User: What surface does this nanobody cover on its target, an immunity protein 35 domain-containing protein from Hymenobacter?

Target: MDSLTRVETWLEAGKQIGKSAPVKENGNIVWWSVGVQKWQGIYKLYTDSFIESKPLDYDSDSEEIVEAADFETLSNLVSSKSPFKIEELAPLKGQKIFNPRF

Starting nanobody: QVQLQESGGGLVQPGGSLRLSCAASGSISKFAILGWYRQDPGKGRELVALIGRDGDTNYAGSVKGRFTISRDNAKNTVYLEMSSLKPEDTAVYYCNAGRNLFGRGPGEFWGQGTQVTVSS

Computed backbone of the complex, before any changes:
Amino acid sequence: MDSLTRVETWLEAGKQIGKSAPVKENGNIVWWSVGVQKWQGIYKLYTDSFIESKPLDYDSDSEEIVEAADFETLSNLVSSKSPFKIEELAPLKGQKIFNPRF
Amino acid sequence: QVQLQESGGGLVQPGGSLRLSCAASGSISKFAILGWYRQDPGKGRELVALIGRDGDTNYAGSVKGRFTISRDNAKNTVYLEMSSLKPEDTAVYYCNAGRNLFGRGPGEFWGQGTQVTVSS
Repeated sequence: MDSLTRVETWLEAGKQIGKSAPVKENGNIVWWSVGVQKWQGIYKLYTDSFIESKPLDYDSDSEEIVEAADFETLSNLVSSKSPFKIEELAPLKGQKIFNPRF
Repeated sequence: QVQLQESGGGLVQPGGSLRLSCAASGSISKFAILGWYRQDPGKGRELVALIGRDGDTNYAGSVKGRFTISRDNAKNTVYLEMSSLKPEDTAVYYCNAGRNLFGRGPGEFWGQGTQVTVSS
């Protein structure tokens, strides 16, 4: 089973998948978080980021929720709106299992 | 660096009510997510309630309808109003704040915990 098929299988089973990791960008460490689920027939993509060294109210923090109608569109959005590819995402444990509004 | 401090725990009889408070040392308005978790001895922490930046809330099924999370940005405080308490609500309750929904690391903050005991 390739990594894309595994990811699609998780989403169709109702699992929330995601990744959070630091990435170096222009001399800063930026913490990115990406979460994906399929809820009520629609794929949802959550992204956010913040610069590790900046205070909470710094303008460079971002947060976005985007919807996709099919898996290919979702996969492209993950790559375009985050530094991760969809195959890097794995099931989330503990924090978002019961929050369908994400 | 933000520090979180819980208060309001204690001993209460079944059917009773408590209000937990979580005071932050800095602004809470910029956190993507704020929440309450609880932990039984020998178990991992379980999510109880979340509140997002836009005020949307979510609850564990076991507490829905009995617990209410709220935030007061002016006081930099998060609350958990607990009613109709049951013995199974006995746990240490932790406040949690995150600059992002999922991440660990410098953007996630935990309080020290407050004990809630529901016993006759």

Model: It covers a set of strands bearing target W31, S33, Y46, D48 and F50, an acidic stretch from L56 to E63, and a loop around K96 and F98. Numbering is sequential along each chain, not by an antibody scheme. The structures, and every verdict on whether binding rises, falls or holds, come from computation rather than measurement.

User: With that nanobody as the baseline, what does F102M+P106I do?

Model: It is predicted to destabilize the complex. In the baseline's CDR3, F102 lies against target V34, G35, Y46 and L92, and P106 against target W31 and E52. The variant cannot be placed reliably, so its contacts offer no explanation.

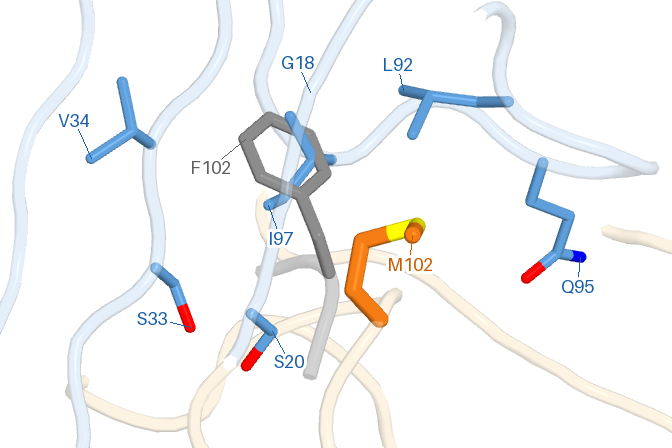
F102M near target S33, V34 and L92, with the old side chain gray, the new one orange and target residues blue. Throughout, dashed lines are the polar contacts of just the one model drawn; the text goes by what most predictions agree on, which may be fewer bonds.

User: What about L50V+N58D+L101M?

Model: It ranks far higher and becomes the baseline. In CDR3, M101 keeps leucine's contact with target Y46, reaches F98 and makes backbone hydrogen bonds to S33 and D48. Binder N100 trades its bond to target S33 for bonds to D48 and the W31 backbone. In CDR2, positions 50 and 58 give up their hold on target K96 and F98. Flexible methionine may seat CDR3 better, though no substitution is isolated.

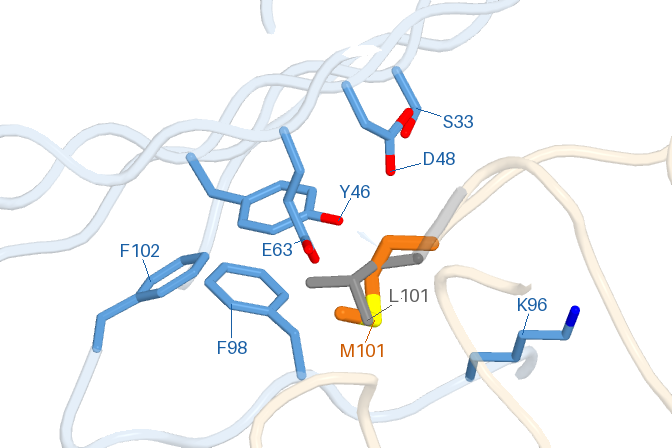
L101M among target S33, Y46, D48 and F98.

User: How does S27G+P106L fare?

Model: It is predicted to be very damaging. In the baseline, S27 of CDR1 grazes target L56, and binder P106 rests on target W31 and E52. No dependable arrangement emerges for the variant. Proline's rigidity may shape CDR3, but both variants replacing it carry another substitution.

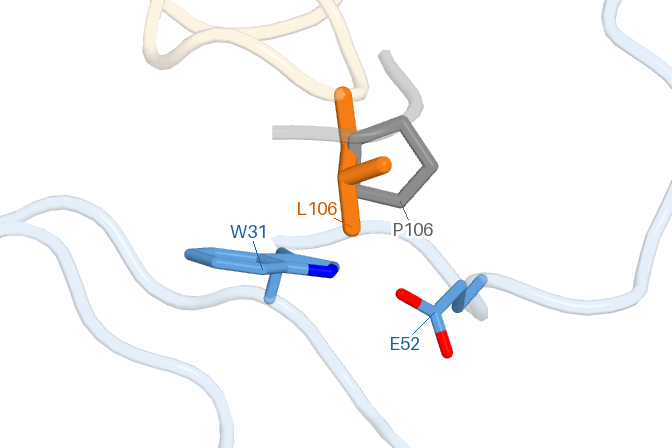
P106L beside target W31 and E52.

User: And A32K+D54R?

Model: This pair is predicted to boost binding and is carried forward. In CDR1, K32 lies against target D48 and E63, which alanine hardly reaches. In CDR2, R54 forms a salt bridge with target E63, where aspartate has no lasting partner. Added positive charge plausibly suits this acidic patch.

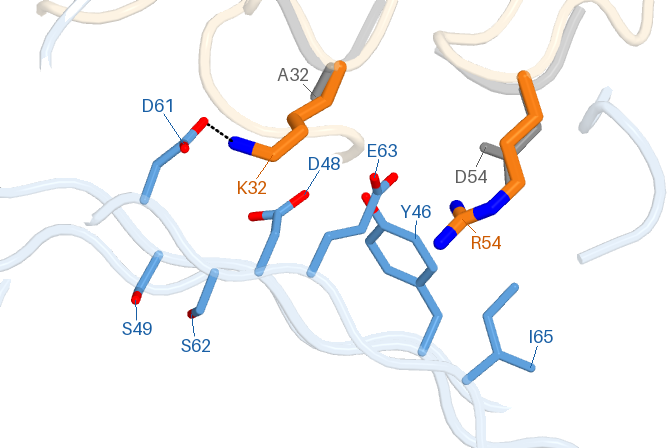
A32K+D54R near target D48, D61 and E63.

User: What happens with D58W+R104Q?

Model: It ranks lower, so the baseline stays. W58 gains packing on target F98 and P100, but Q104 in CDR3 only brushes target Q95, which arginine leans on. Binder N100 also exchanges its bonds to target W31 and D48 for one to S33. The CDR3 losses may outweigh the added aromatic contact.

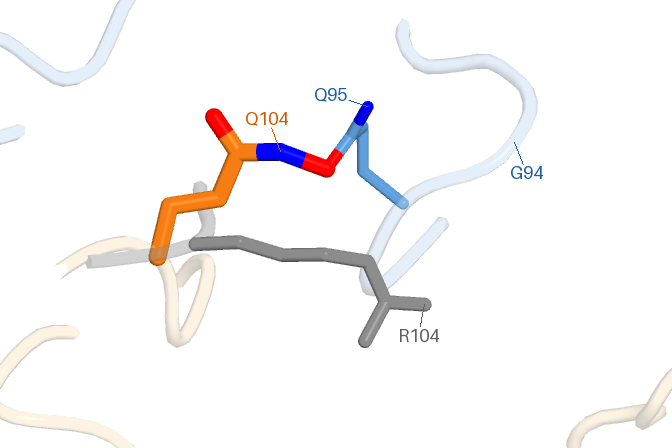
R104Q beside target G94 and Q95.

User: What is the effect of S27E+D56W?

Model: It is predicted to be tolerated, without displacing the baseline. E27 skims target L56 as serine does. W56 in CDR2 settles against the target's N99 and F102, while binder K30 loses its salt bridge to target D61. Gains and losses may cancel.

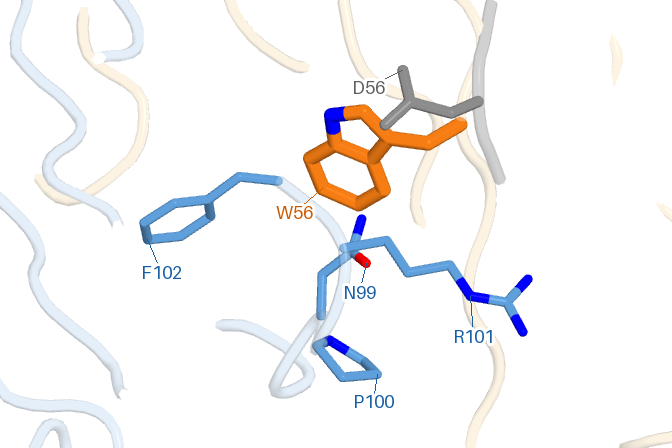
D56W near target N99, P100, R101 and F102.

User: And R54K+D56Y?

Model: It ranks about level and is not kept. Y56 covers target N99 and F102, and binder T57 gains a backbone hydrogen bond to that asparagine. The shorter K54, however, lacks arginine's salt bridge to target E63, perhaps offsetting those gains.

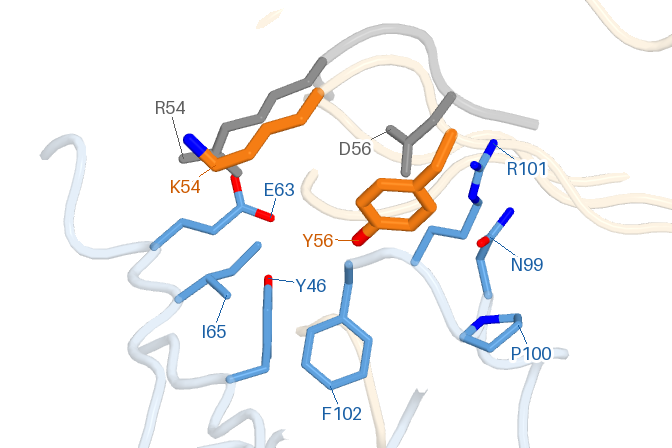
R54K+D56Y with target E63, I65, N99 and F102.

User: What does N100L+R104N do?

Model: It is predicted to be neutral, leaving the baseline in place. Leucine gives up asparagine's hydrogen bonds but spreads across target W31 to S33 and D48 to F50, while N104 loses contact with target Q95. Nonpolar packing seems able to compensate for the polar bonds.

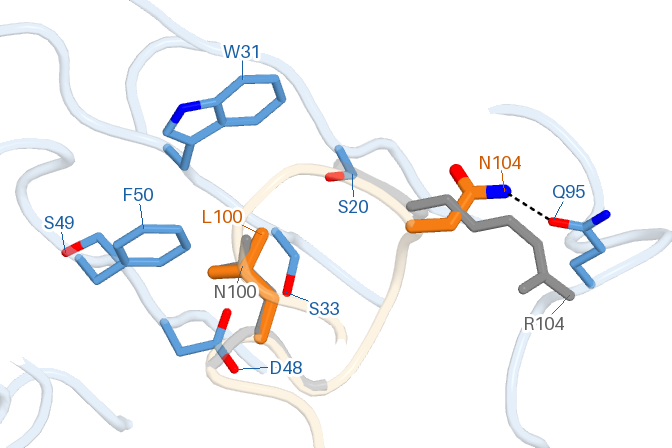
N100L+R104N with target W31, D48, F50 and Q95.

User: How about F31P+R53G?

Model: It is predicted to diminish binding sharply. Proline in CDR1 loses phenylalanine's contact with target L56, and glycine in CDR2 loses arginine's salt bridges to target D61 and E63. Either loss could be responsible, as could altered loop shapes.

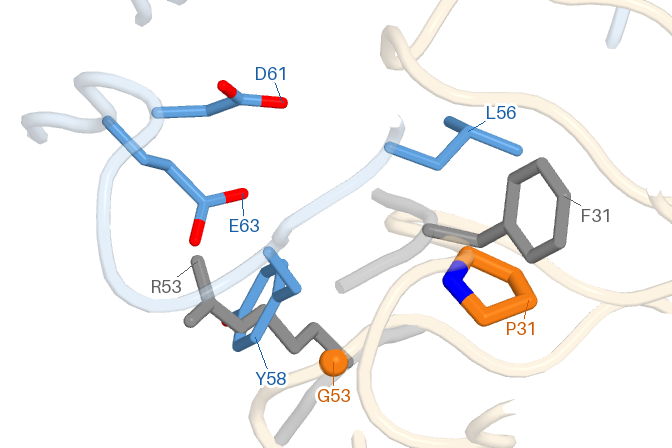
F31P+R53G near target L56, Y58, D61 and E63.

User: And T57M+D58Q?

Model: The variant ranks about the same and is set aside. Both new CDR2 side chains merely graze the target loop around N99, where the old ones also do little, which may explain the indifference.

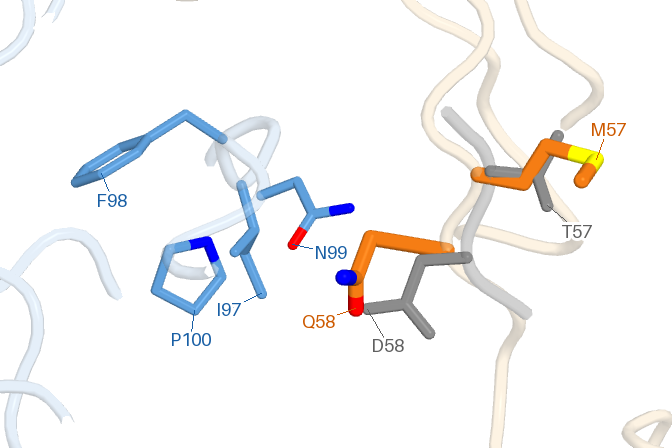
T57M+D58Q along target I97 to P100.

User: What comes of S27T+G52L?

Model: It is predicted to stabilize the complex and becomes the baseline. T27 hydrogen-bonds to target D57, whereas serine only skims L56, and binder K30 now also lies against that aspartate. Position 52 in CDR2 stays marginal, shifting from target P100 to N99. The contacts suggest a firmer CDR1, though the substitutions are not separated.

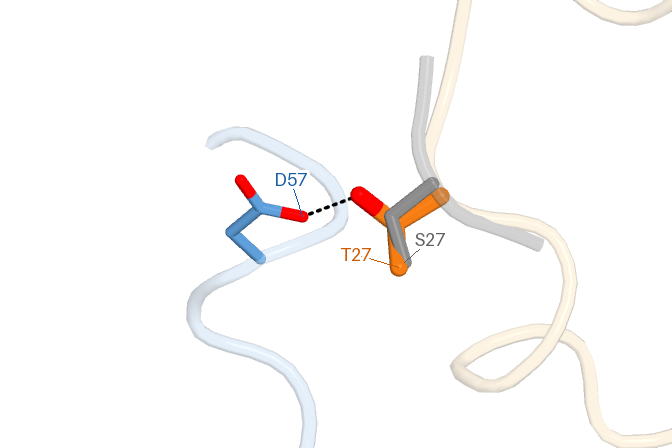
S27T beside target D57.

User: What about I33V+G98S?

Model: It is predicted to be tolerated, and the baseline is unchanged. The smaller V33 in CDR1 preserves isoleucine's packing on target K96, and S98 in CDR3 adds only a glancing touch there. Binder K30 loses its salt bridge to target D61 without evident cost.

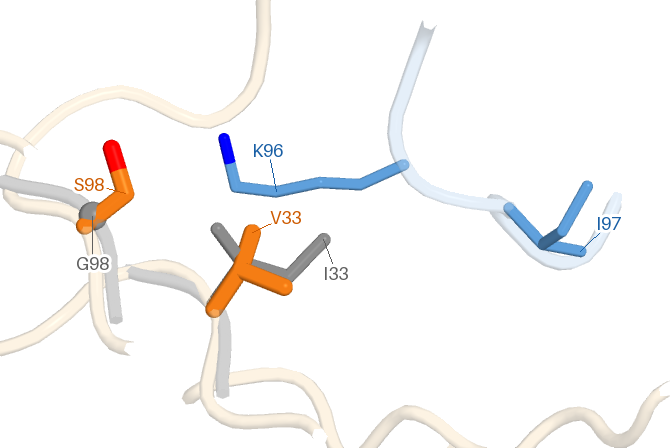
I33V+G98S near target K96 and I97.

User: How does K32L+R54H+R104S compare?

Model: It ranks far worse. L32 still meets target D48 and E63, but without a complementary charge. H54 loses arginine's contact with target I65, and S104 the hydrogen bond to the target's G94 backbone. Stripping positive charge from a binder facing an acidic surface is a likely cause.

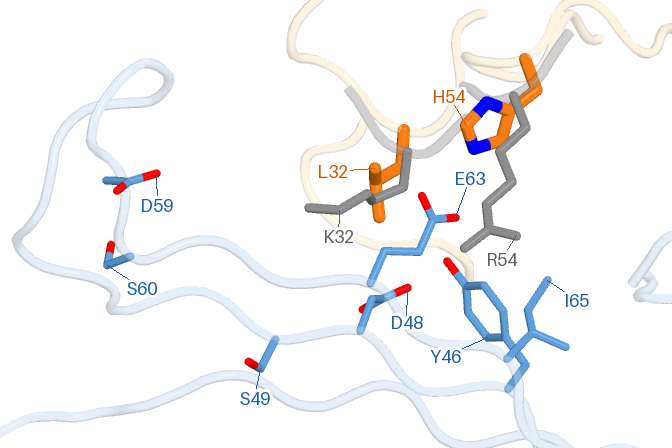
K32L+R54H near target D48, E63 and I65.

User: And F31Y+F102I?

Model: It is predicted to destabilize the complex greatly. Y31 retains the contact with target L56. I102 loses phenylalanine's backbone bond to target S33 and its seat among V34, G35, Y46 and F98, moving toward target G18 to S20 as the whole binder shifts. A branched side chain may fill that site less well than a flat ring, though Y31 could contribute.

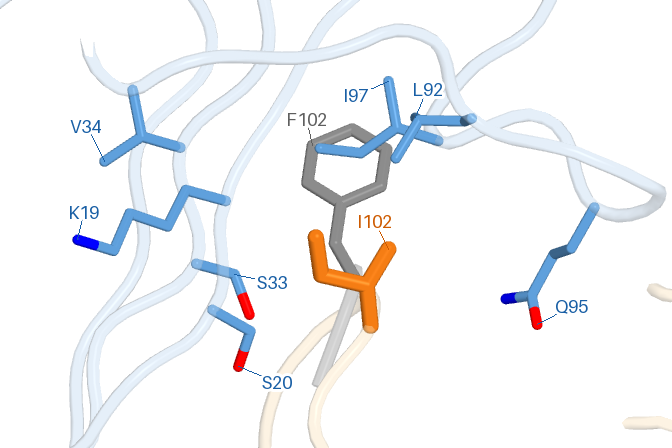
F102I among target K19, S20, S33, L92 and I97.

User: What does G98D+N100D do?

Model: It is predicted to be damaging. D98, like glycine, finds no stable partner. D100 bonds to target S20 and S33 instead of W31 and D48, and puts its negative charge near that aspartate. Repulsion probably replaces a useful hydrogen bond.

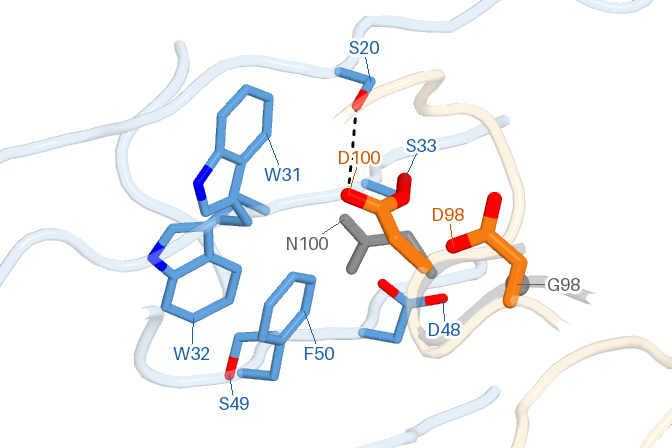
G98D+N100D with target S20, S33, D48 and F50.

User: How about I33E+N100I+R104L?

Model: It ranks far lower. E33 gains a salt bridge to target K96, but I100 loses the bonds to target W31 and D48, and L104 the bond to target G94. Binder M101 also loses its backbone bond to target D48. Since N100L+R104N is tolerated, isoleucine's branching near the backbone or the cost of burying glutamate may matter more than the missing side-chain bonds.

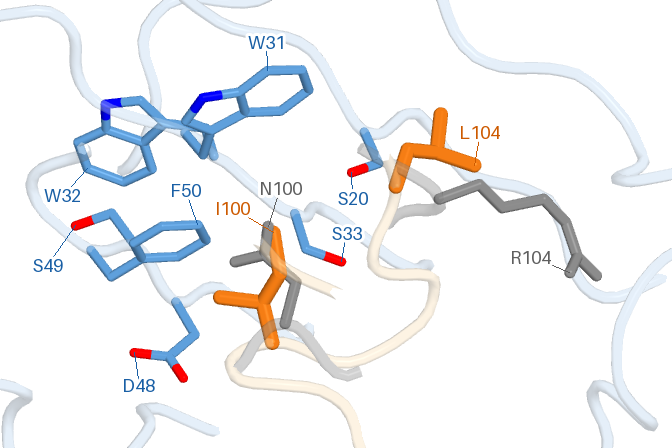
N100I+R104L near target S20, W31, D48 and F50.

User: And K30E+N100Y?

Model: It is predicted to diminish binding severely. E30 stays against target L56 and D57 but loses lysine's bonds to the D57 and D59 backbones and its salt bridge to D61. Y100 touches target S33 and F50 without asparagine's hydrogen bonds. Charge reversal beside the acidic stretch and tyrosine's bulk are both plausible causes.

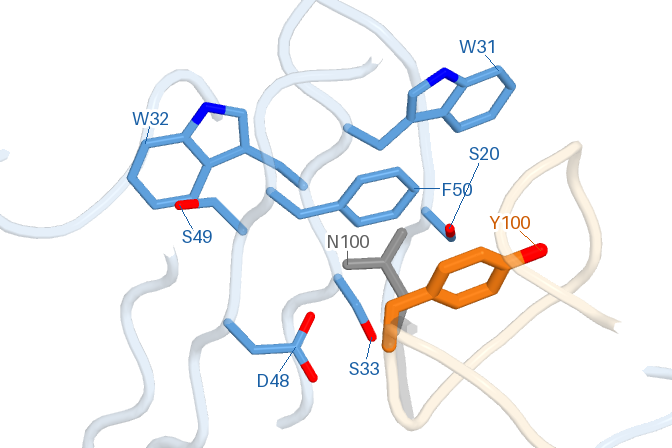
N100Y among target W31, S33, D48 and F50.

User: Which design ranks best overall?

Model: The one combining L50V+N58D+L101M, A32K+D54R and S27T+G52L. It ranks far higher than the start, with a confidently predicted interface.

Its sequence: QVQLQESGGGLVQPGGSLRLSCAASGTISKFKILGWYRQDPGKGRELVAVILRRGDTDYAGSVKGRFTISRDNAKNTVYLEMSSLKPEDTAVYYCNAGRNMFGRGPGEFWGQGTQVTVSS

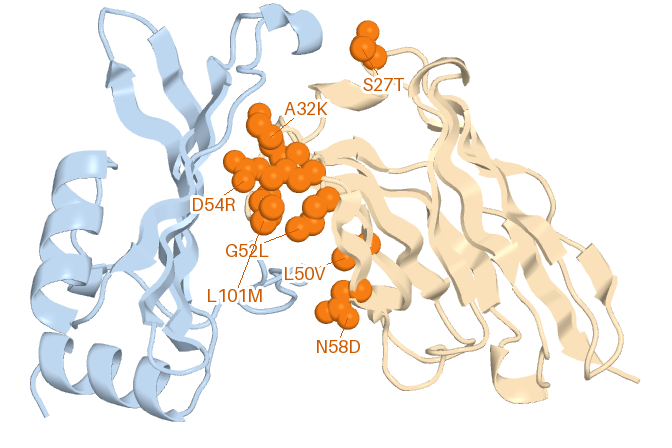
The whole final complex, with the target pale blue, the binder pale orange and side chains that differ from the start as orange spheres.

User: What does this target want from a binder?

Model: The predictions favor a CDR3 fitted closely to the target's strands. Binder M101 and aromatic F102 combine hydrophobic packing around target Y46 with backbone hydrogen bonds, while binder R99 covers target F50 and L56, and binder P106 meets target W31. Binder position 100 suits asparagine and appears to accept leucine.

They also favor positive residues at binder 30, 32, 53 and 54, facing the acidic surface, with binder F31 on target L56 and binder T27 bonded to target D57. Binder positions 56 and 57 look permissive.

They disfavor acidic residues at binder 30 or 100, removing the basic side chains of CDR1 and CDR2, and replacing binder F102 or P106. Every variant combines substitutions, so each preference at a single position remains an inference.